Substitutions in an antibody Fv against a Sphingomonas protein

The target was the UbiC transcription regulator-associated domain-containing protein from Sphingomonas.

Target sequence: MYALYFRDLSSRESVTIHKSERLAMDELAARVRLGWLDTLGPRSLDPDVMISRYFETEPAYYSIVKISIRKRNQDI

Starting Fv, numbered sequentially along each chain: VH: EVQLQQSGAELVKPGASVKLSCTASGFGFNSPSVHWVKQRPEQGLEWIGRINTYYDSTKYDPKFQGKATITADTSSNTAYLQLSSLTSEDTAVYYCARGLRSFYWGQGTTLTVSS VL: DIVLTQSQKFMSTSVGDRVSVTCKASQNVYKFLAWYQQKPGQSPKALIYSASNRASGVPDRFTGSGSGTDFTLTISNVQSEDLAEYFCQQRYGSPLTFGGGTKLEIK

Computed backbone of the complex, before any changes:
């Protein structure tokens, strides 16, 4: 299991749980697309570029942490 | 703190290949990509490419296509840079780097290609 | 490729001075511009990200400014430990590219 911590450009925070890193990363990419701002420049079709540009902007932040089913921790 | 530990200096002959490594450790690791950068005194810093371990994808500067191969082993948090058909132009310090907002850099690996 | 030009290759200054290092991009990189410090014999260290934000642990005397194509790193109250080479890097386009560097000497 993997926990995705996500803080958007408005400092809103969330934690979601996923069965794999890929599923966590897919959720991250989807949130970045939905919250894209024109001030970041054009949104890239390359997810690596898109995510990099988004998270260069304060206060945006994320982490993905492997978790056990007996314990839940946020990386913040 | 994230730390990037690179493999030791290499002295190799022209025409050979070499594989350099970069191991990430520490708490708060959150970058999807490991980047490789070449530094020579007169040519400065040159981005070679990166590997995104979440998407298992690579991207290279065209200048390094066919020269460089970037791979990763996610179980050991290690990325690799393989350089083939070595020449004196490959003599340089090679850095790995990663980070969301700016790079954290490894300590560098000196590669010397000499007959 | 996006070319970053640091027109000043060498700069010489004294402790307490204020210096500015410039970086010009060949095309709009918005605010996706970083500054690194590389001291002799060391790997680069991040100073500024997103044009104007200081990296963790970087003293207030380092400030970044600019957007688009014209960027400046300003070092106020220069200290002897600021002897280094300073590089800009754009993170907007692929390939990622660096400026040619500016070597700062302290008298």
């Amino acid at each position: 299991m993997y926990a995705l911590y996500f803080r958007d450009l408005s400092s809103r925070e969330s934690v979601t749980i996923h069965k794999s890193e890929r599923l966590a990363m897919d959720e991250l990419a989807a949130r970045v697309r939905l919250g894209w701002l024109d001030t970041l420049g054009p949104r890239s079709l390359d997810p690596d570029v898109m995510i990099s540009r988004y998270f260069e902007t304060e206060p945006a932040y994320y982490s993905i942490v492997k978790i056990s089913i007996r314990k839940r921790n946020q990386d913040i | 703190e994230v730390q990037l530990q690179q493999s030791g200096a290499e002295l190799v002959k022209p025409g050979a290949s070499v594989k350099l490594s970069c191991t990430a450790s520490g708490f708060g690791f959150n970058s999807p990509s490991v980047h490789w950068v070449k530094q020579r005194p007169e040519q400065g810093l040159e981005w070679i490419g990166r590997i995104n371990t979440y998407y298992d994808s690579t991207k290279y500067d065209p200048k390094f296509q066919g020269k460089a191969t970037i791979t990763a082993d996610t179980s050991s948090n290690t990325a690799y840079l393989q350089l083939s058909s070595l020449t004196s132009e490959d003599t340089a310090v090679y850095y790995c780097a990663r980070g969301l907002r700016s790079f954290y850099w490894g300590q560098g690996t000196t590669l010397t290609v000499s007959s | 490729d996006i070319v970053l030009t640091q027109s000043q290759k060498f700069m010489s200054t004294s402790v307490g001075d204020r210096v500015s290092v410039t970086c010009k991009a060949s095309q709009n990189v918005y605010k996706f511009l970083a500054w690194y410090q590389q001291k002799p014999g060391q790997s680069p260290k991040a100073l500024i990200y997103s044009a104007s934000n200081r990296a963790s642990g970087v003293p207030d005397r380092f400030t970044g400014s600019g957007s688009g194509t014209d960027f400046t790193l300003t070092i106020s109250n220069v200290q002897s430990e600021d002897l280094a080479e300073y590089f800009c890097q754009q993170r907007y386009g692929s390939p990622l590219t660096f400026g040619g560097g500016t070597k700062l000497e302290i008298k």

All structures and binding effects described here were computed, and none was measured.

The first candidate carried VL Y30→F in CDR-L1, where the tyrosine lay against target G41 and P42. Predicted affinity was essentially unchanged, and the starting design remained the running best. Phenylalanine covered the same two loop residues, which suggested that the ring made the contact and the hydroxyl added little.

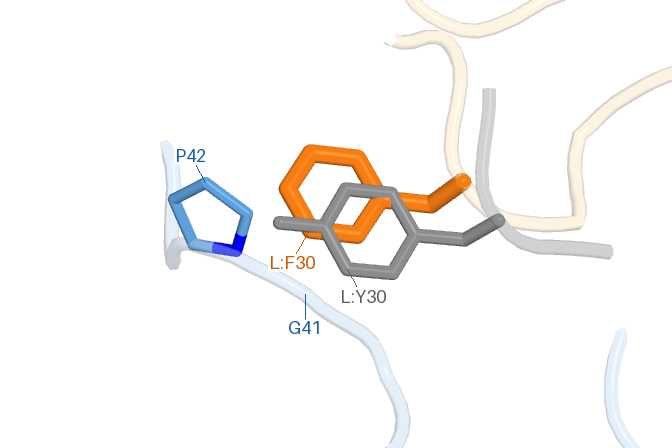
VL Y30→F beside target G41 and P42, with the old side chain in gray, the new one in orange and target residues in blue. These views use one predicted model apiece and draw its polar contacts as dashes; the discussion ignores those that don't recur across predictions.

VL S50→W replaced a CDR-L2 serine that hydrogen-bonded to the backbone of target E56. Computed binding stayed about level, so the serine was retained. Tryptophan gave up the hydrogen bond and rested against target E56 and T57, and the added surface may have roughly paid for the lost polar contact.

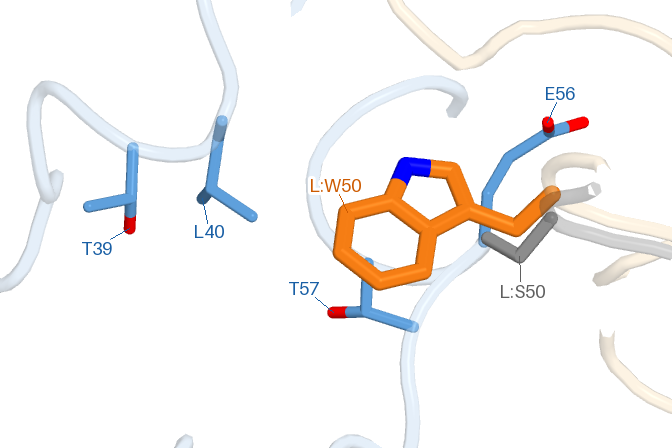
VL S50→W with target T39, L40, E56 and T57.

In CDR-H1, VH F27→Y added a hydroxyl to a ring that had no persistent contact with the target. The modelled interface neither improved nor deteriorated appreciably, and the substitution was dropped. Tyrosine found no lasting partner either, which probably accounted for the indifference.

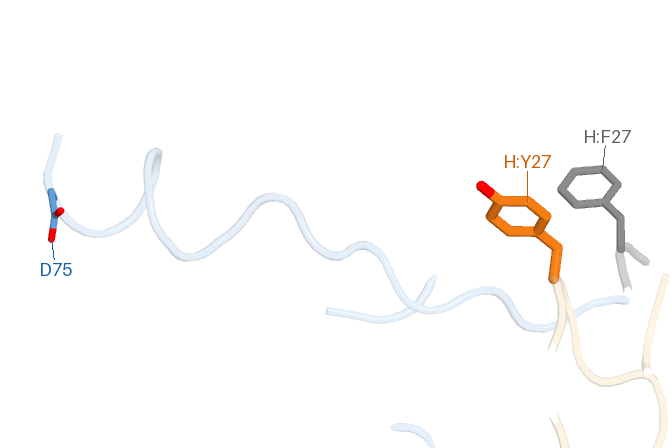
VH F27→Y shown with target D75.

VL Y92→F altered a CDR-L3 residue that leaned on target P42 and R53 and hydrogen-bonded to that arginine through its own backbone. Predicted affinity held steady, leaving the running best as it was. Phenylalanine preserved all these interactions, as might be expected of contacts made by the ring and main chain.

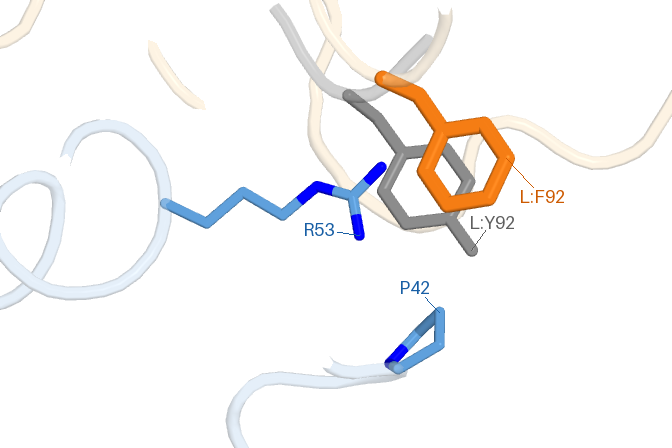
VL Y92→F with target P42 and R53.

The next candidate carried VH Y55→L in CDR-H2, where the tyrosine touched target P47. Computed binding went up, and this became the running best. Leucine kept the contact with target P47, added target M25 and D48, and made a backbone hydrogen bond to target R22. Nearby, VH P32 came against target M25, while VH N52 lost its packing against target D48 but kept its hydrogen bond. The smaller, branched side chain probably fitted better between these helical parts of the target and let the loop settle closer.

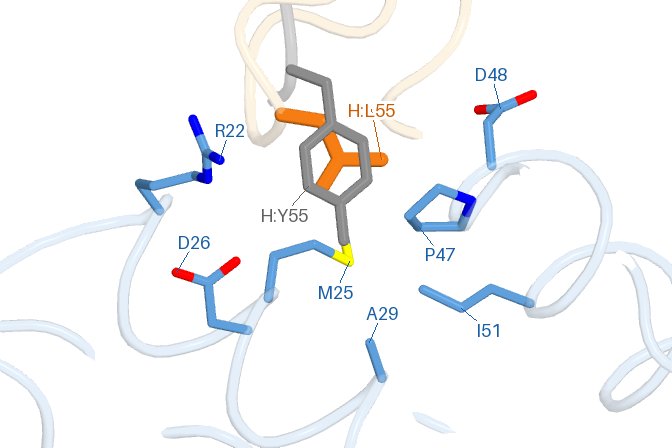
VH Y55→L among target R22, M25, P47, D48 and I51.

On that background, VH P32→Y/Y54→R changed the CDR-H1 proline touching target M25 and a CDR-H2 tyrosine lying across target E21, M25 and I64. Predicted affinity fell sharply, and neither substitution was kept. The complex could not be modelled reliably, so there were no new contacts to interpret. Replacing a rigid proline with a bulky ring, or putting a charge on a partly hydrophobic patch, could each have been responsible.

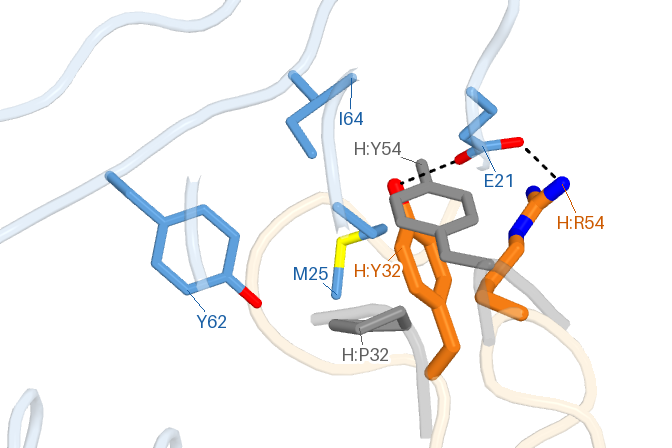
VH P32→Y/Y54→R with target E21, M25, Y62 and I64.

VH R50→Y/VL K31→S involved both chains. The CDR-H2 arginine formed salt bridges with target D46 and D48, and the CDR-L1 lysine hydrogen-bonded to target T57. The modelled interface deteriorated, and the pair was set aside. VH Y50 touched and hydrogen-bonded to target D48, but the salt bridges were gone, and VL S31 made no lasting contact. Target D48 also gained a hydrogen bond from VH S57 while losing one from VH S33 and its contact with VH L55. Removing a positive charge opposite two aspartates was a plausible cause, though the VL substitution may have contributed.

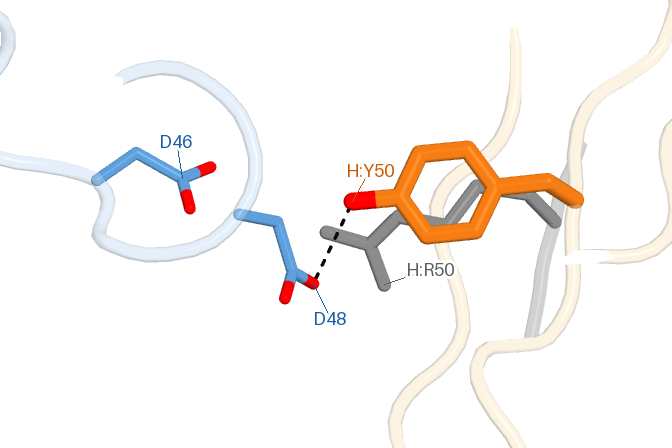
VH R50→Y with target D46 and D48.

VH Y54→M exchanged the ring over target E21, M25 and I64 for a flexible, nonpolar chain. There was no clear change in computed binding, and the running best kept its tyrosine. Methionine still touched target E21 and M25, though not I64, so an aromatic ring seemed dispensable here.

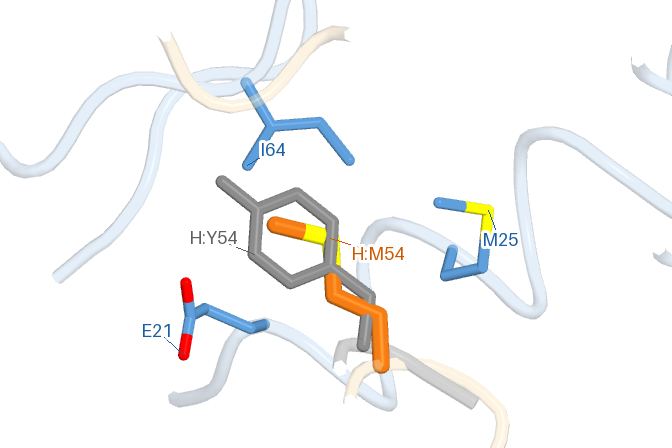
VH Y54→M with target E21, M25 and I64.

VH R50→H/L55→F replaced the arginine paired with target D46 and D48, along with the leucine that contacted target R22, M25, P47 and D48. Predicted affinity decreased, and the running best stood. Histidine offered only a hydrogen bond to target D48. Phenylalanine kept the leucine's packing and reached target I51, but lost the backbone hydrogen bond to target R22, while VH N52 again packed against target D48. The two effects could not be separated, but a short, mostly neutral histidine was probably a poor substitute for arginine at this acidic site.

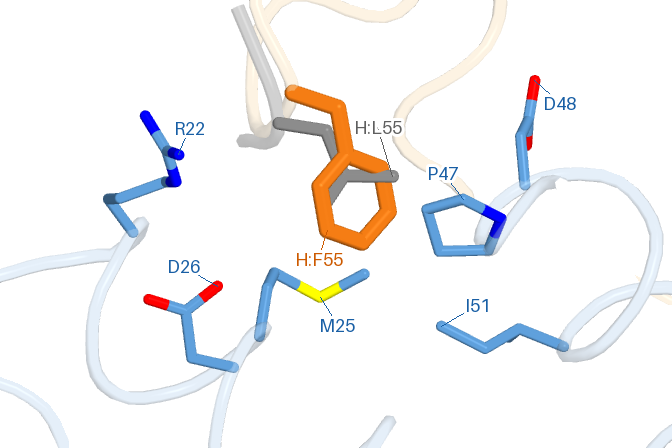
VH L55→F among target R22, M25, P47, D48 and I51.

Back in CDR-H1, VH F29→Y modified a residue that only grazed target I64. The modelled interface improved, and the candidate became the running best, with VH Y29 joining VH L55. The tyrosine lay against target V65, and its backbone hydrogen-bonded to the backbone of target I64. VH N30 gained packing against target Y62, VH S31 made a backbone hydrogen bond to the same residue, and VH L100 gained contact with target Y61. The hydroxyl had no evident hydrogen-bond partner on the target, so the benefit may have come from better alignment of the loop along the target's strand.

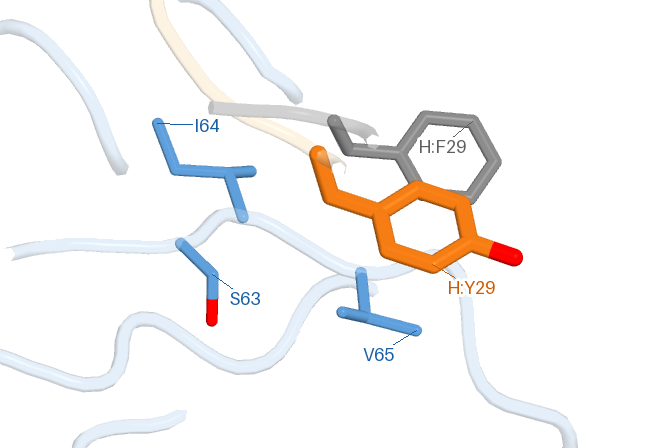
VH F29→Y beside target S63, I64 and V65.

VH Y54→M/L100→F came next. In the running best, the tyrosine touched target E21, M25 and I64 and also hydrogen-bonded to that glutamate, while the CDR-H3 leucine sat against target F55, Y61 and Y62. Predicted affinity rose, and both substitutions were carried forward. Each new side chain kept its predecessor's packing partners, although methionine lost the hydrogen bond. A backbone hydrogen bond to target Y62 passed from VH S31 to VH N30, VH P32 left target M25, and VH R101 was no longer close to the like charge of target R7. Since VH Y54→M alone had been neutral, a better fit of phenylalanine in the aromatic cluster was the likelier explanation. That comparison came from an earlier background, however, and VH L100→F was never tested alone.

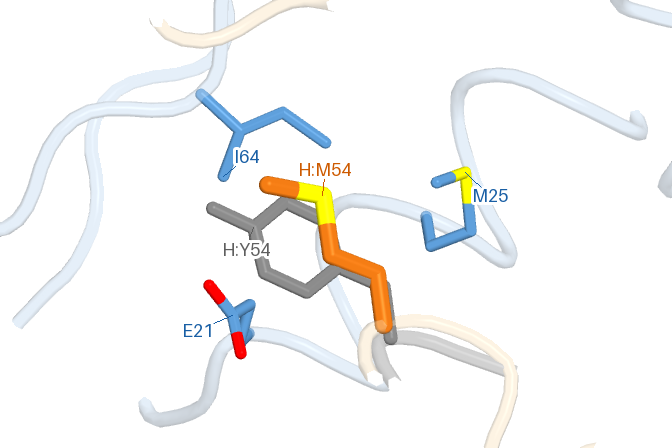
VH Y54→M beside target E21, M25 and I64.

VH N52→F replaced the CDR-H2 asparagine that hydrogen-bonded to target D48. Computed binding went down steeply, and the asparagine stayed. Phenylalanine pressed against target M25 and D48, while VH L55 lost target D48 and came against target R22. The ring probably crowded the site and covered a carboxylate without offering it a hydrogen bond.

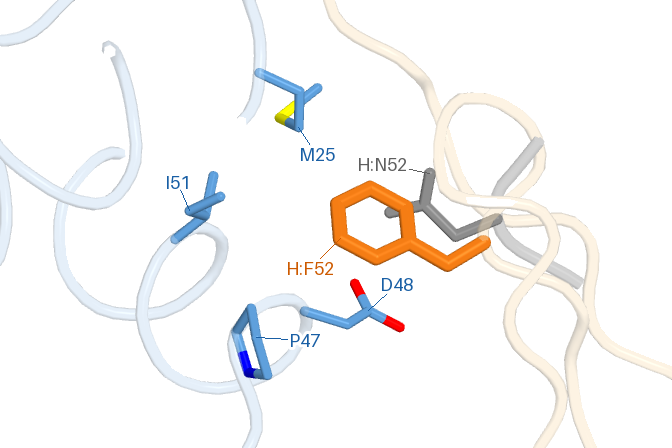
VH N52→F with target M25, P47, D48 and I51.

VH N52→F/T53→R combined that replacement of the asparagine at target D48 with a change to the adjacent threonine, which had no regular partner on the target. Predicted affinity fell far below that of the running best, and the pair was discarded. The arginine formed a salt bridge with target E21, and the phenylalanine again lay on target M25 and D48. VH L55 shifted as before and also lost its backbone hydrogen bond to target R22. The new ion pair apparently could not offset the disruption around target D48, and its own value remained unknown.

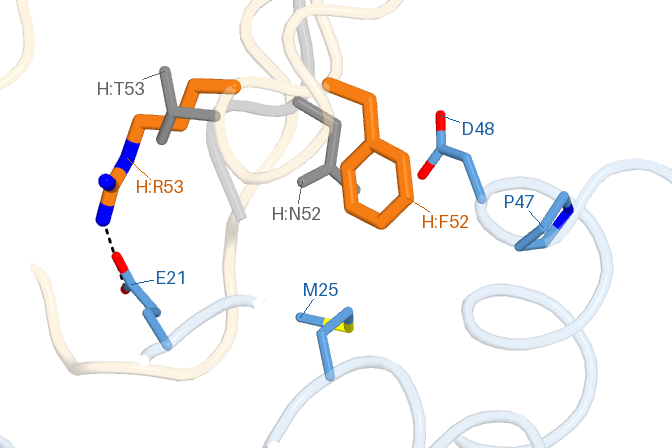
VH N52→F/T53→R with target E21, M25, P47 and D48.

VH Y29→F/N52→F restored the original residue where tyrosine engaged target I64 and V65, and again replaced the asparagine bonded to target D48. The modelled interface deteriorated severely, leaving the running best in place. No dependable binding geometry emerged, so contacts could not explain the result. It was nevertheless consistent with the single substitutions, in which phenylalanine had been the less favored residue at each position.

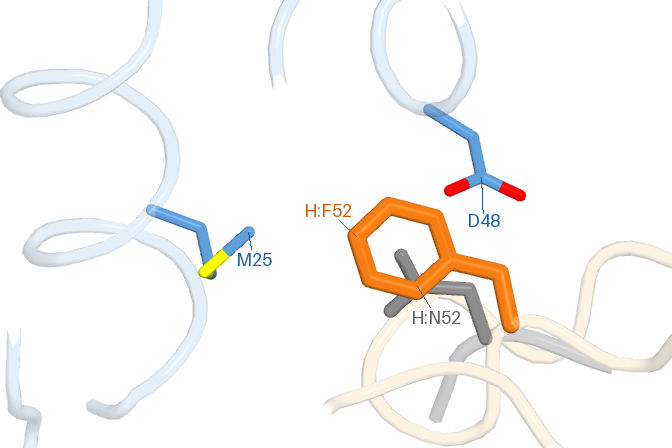
VH N52→F with target M25 and D48.

VH S31→D put a carboxylate at a CDR-H1 position that only brushed target Y62. Predicted affinity decreased, so the serine was kept. The aspartate made a backbone hydrogen bond to target Y62, while VH N30 lost its own. That exchange did not obviously explain the decline, though an added negative charge may have been unwelcome in the vicinity of target D48.

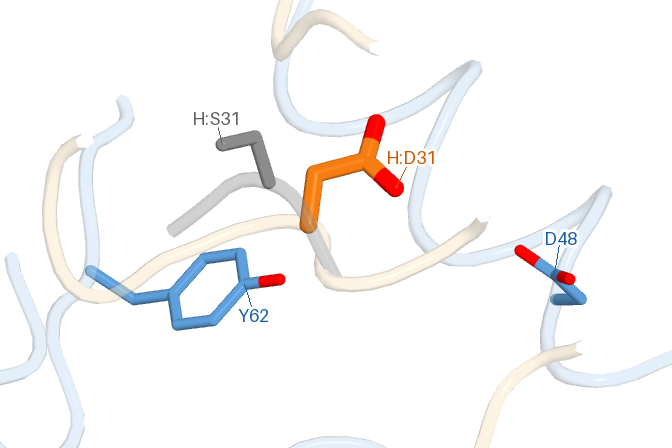
VH S31→D with target D48 and Y62.

The best design overall was VH F29→Y/Y54→M/Y55→L/L100→F, with VL unchanged. Its predicted affinity had risen far above that of the starting Fv, and its interface was modelled with moderate confidence.

Final sequence: VH: EVQLQQSGAELVKPGASVKLSCTASGFGYNSPSVHWVKQRPEQGLEWIGRINTMLDSTKYDPKFQGKATITADTSSNTAYLQLSSLTSEDTAVYYCARGFRSFYWGQGTTLTVSS VL: DIVLTQSQKFMSTSVGDRVSVTCKASQNVYKFLAWYQQKPGQSPKALIYSASNRASGVPDRFTGSGSGTDFTLTISNVQSEDLAEYFCQQRYGSPLTFGGGTKLEIK

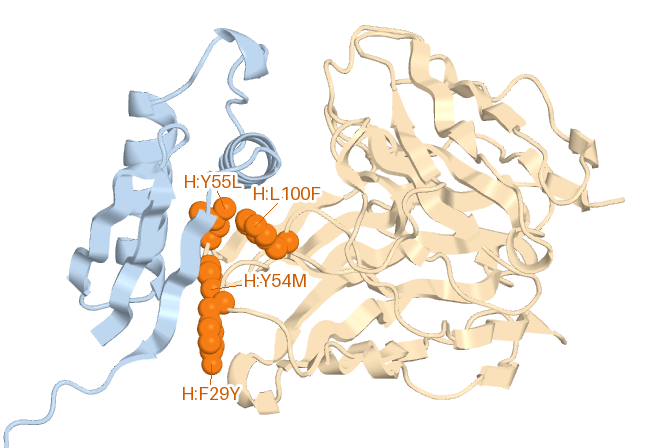
The whole final complex, with the target in pale blue, the binder in pale orange and the side chains that differ from the start as orange spheres.

Taken together, the predictions favored a binder that met target D46 and D48 with positive charges at VH R50 and K59 and small hydrogen-bonding side chains at VH S33 and N52. Beside this polar center they favored leucine at VH 55, against target M25 and P47, and tyrosine at VH 29, with CDR-H1 running along target Y61 to V65. Either tyrosine or methionine served at VH 54. The aromatic cluster of target F55, Y61 and Y62 took a hydrophobic residue at VH 100, probably best a phenylalanine.

The final model also paired VH R101 with target E58 and VL R91 with target E56, and placed VL F32 against target L40, R53 and E56, although these positions were not varied. Either tyrosine or phenylalanine suited VL 30 and 92 around target P42. The predictions argued most strongly against a bulky nonpolar ring at VH 52 and against the combination VH P32→Y/Y54→R. They also disfavored aspartate at VH 31 and both combinations that removed VH R50. Added packing was favored only where the polar partners of target D46 and D48 stayed in place.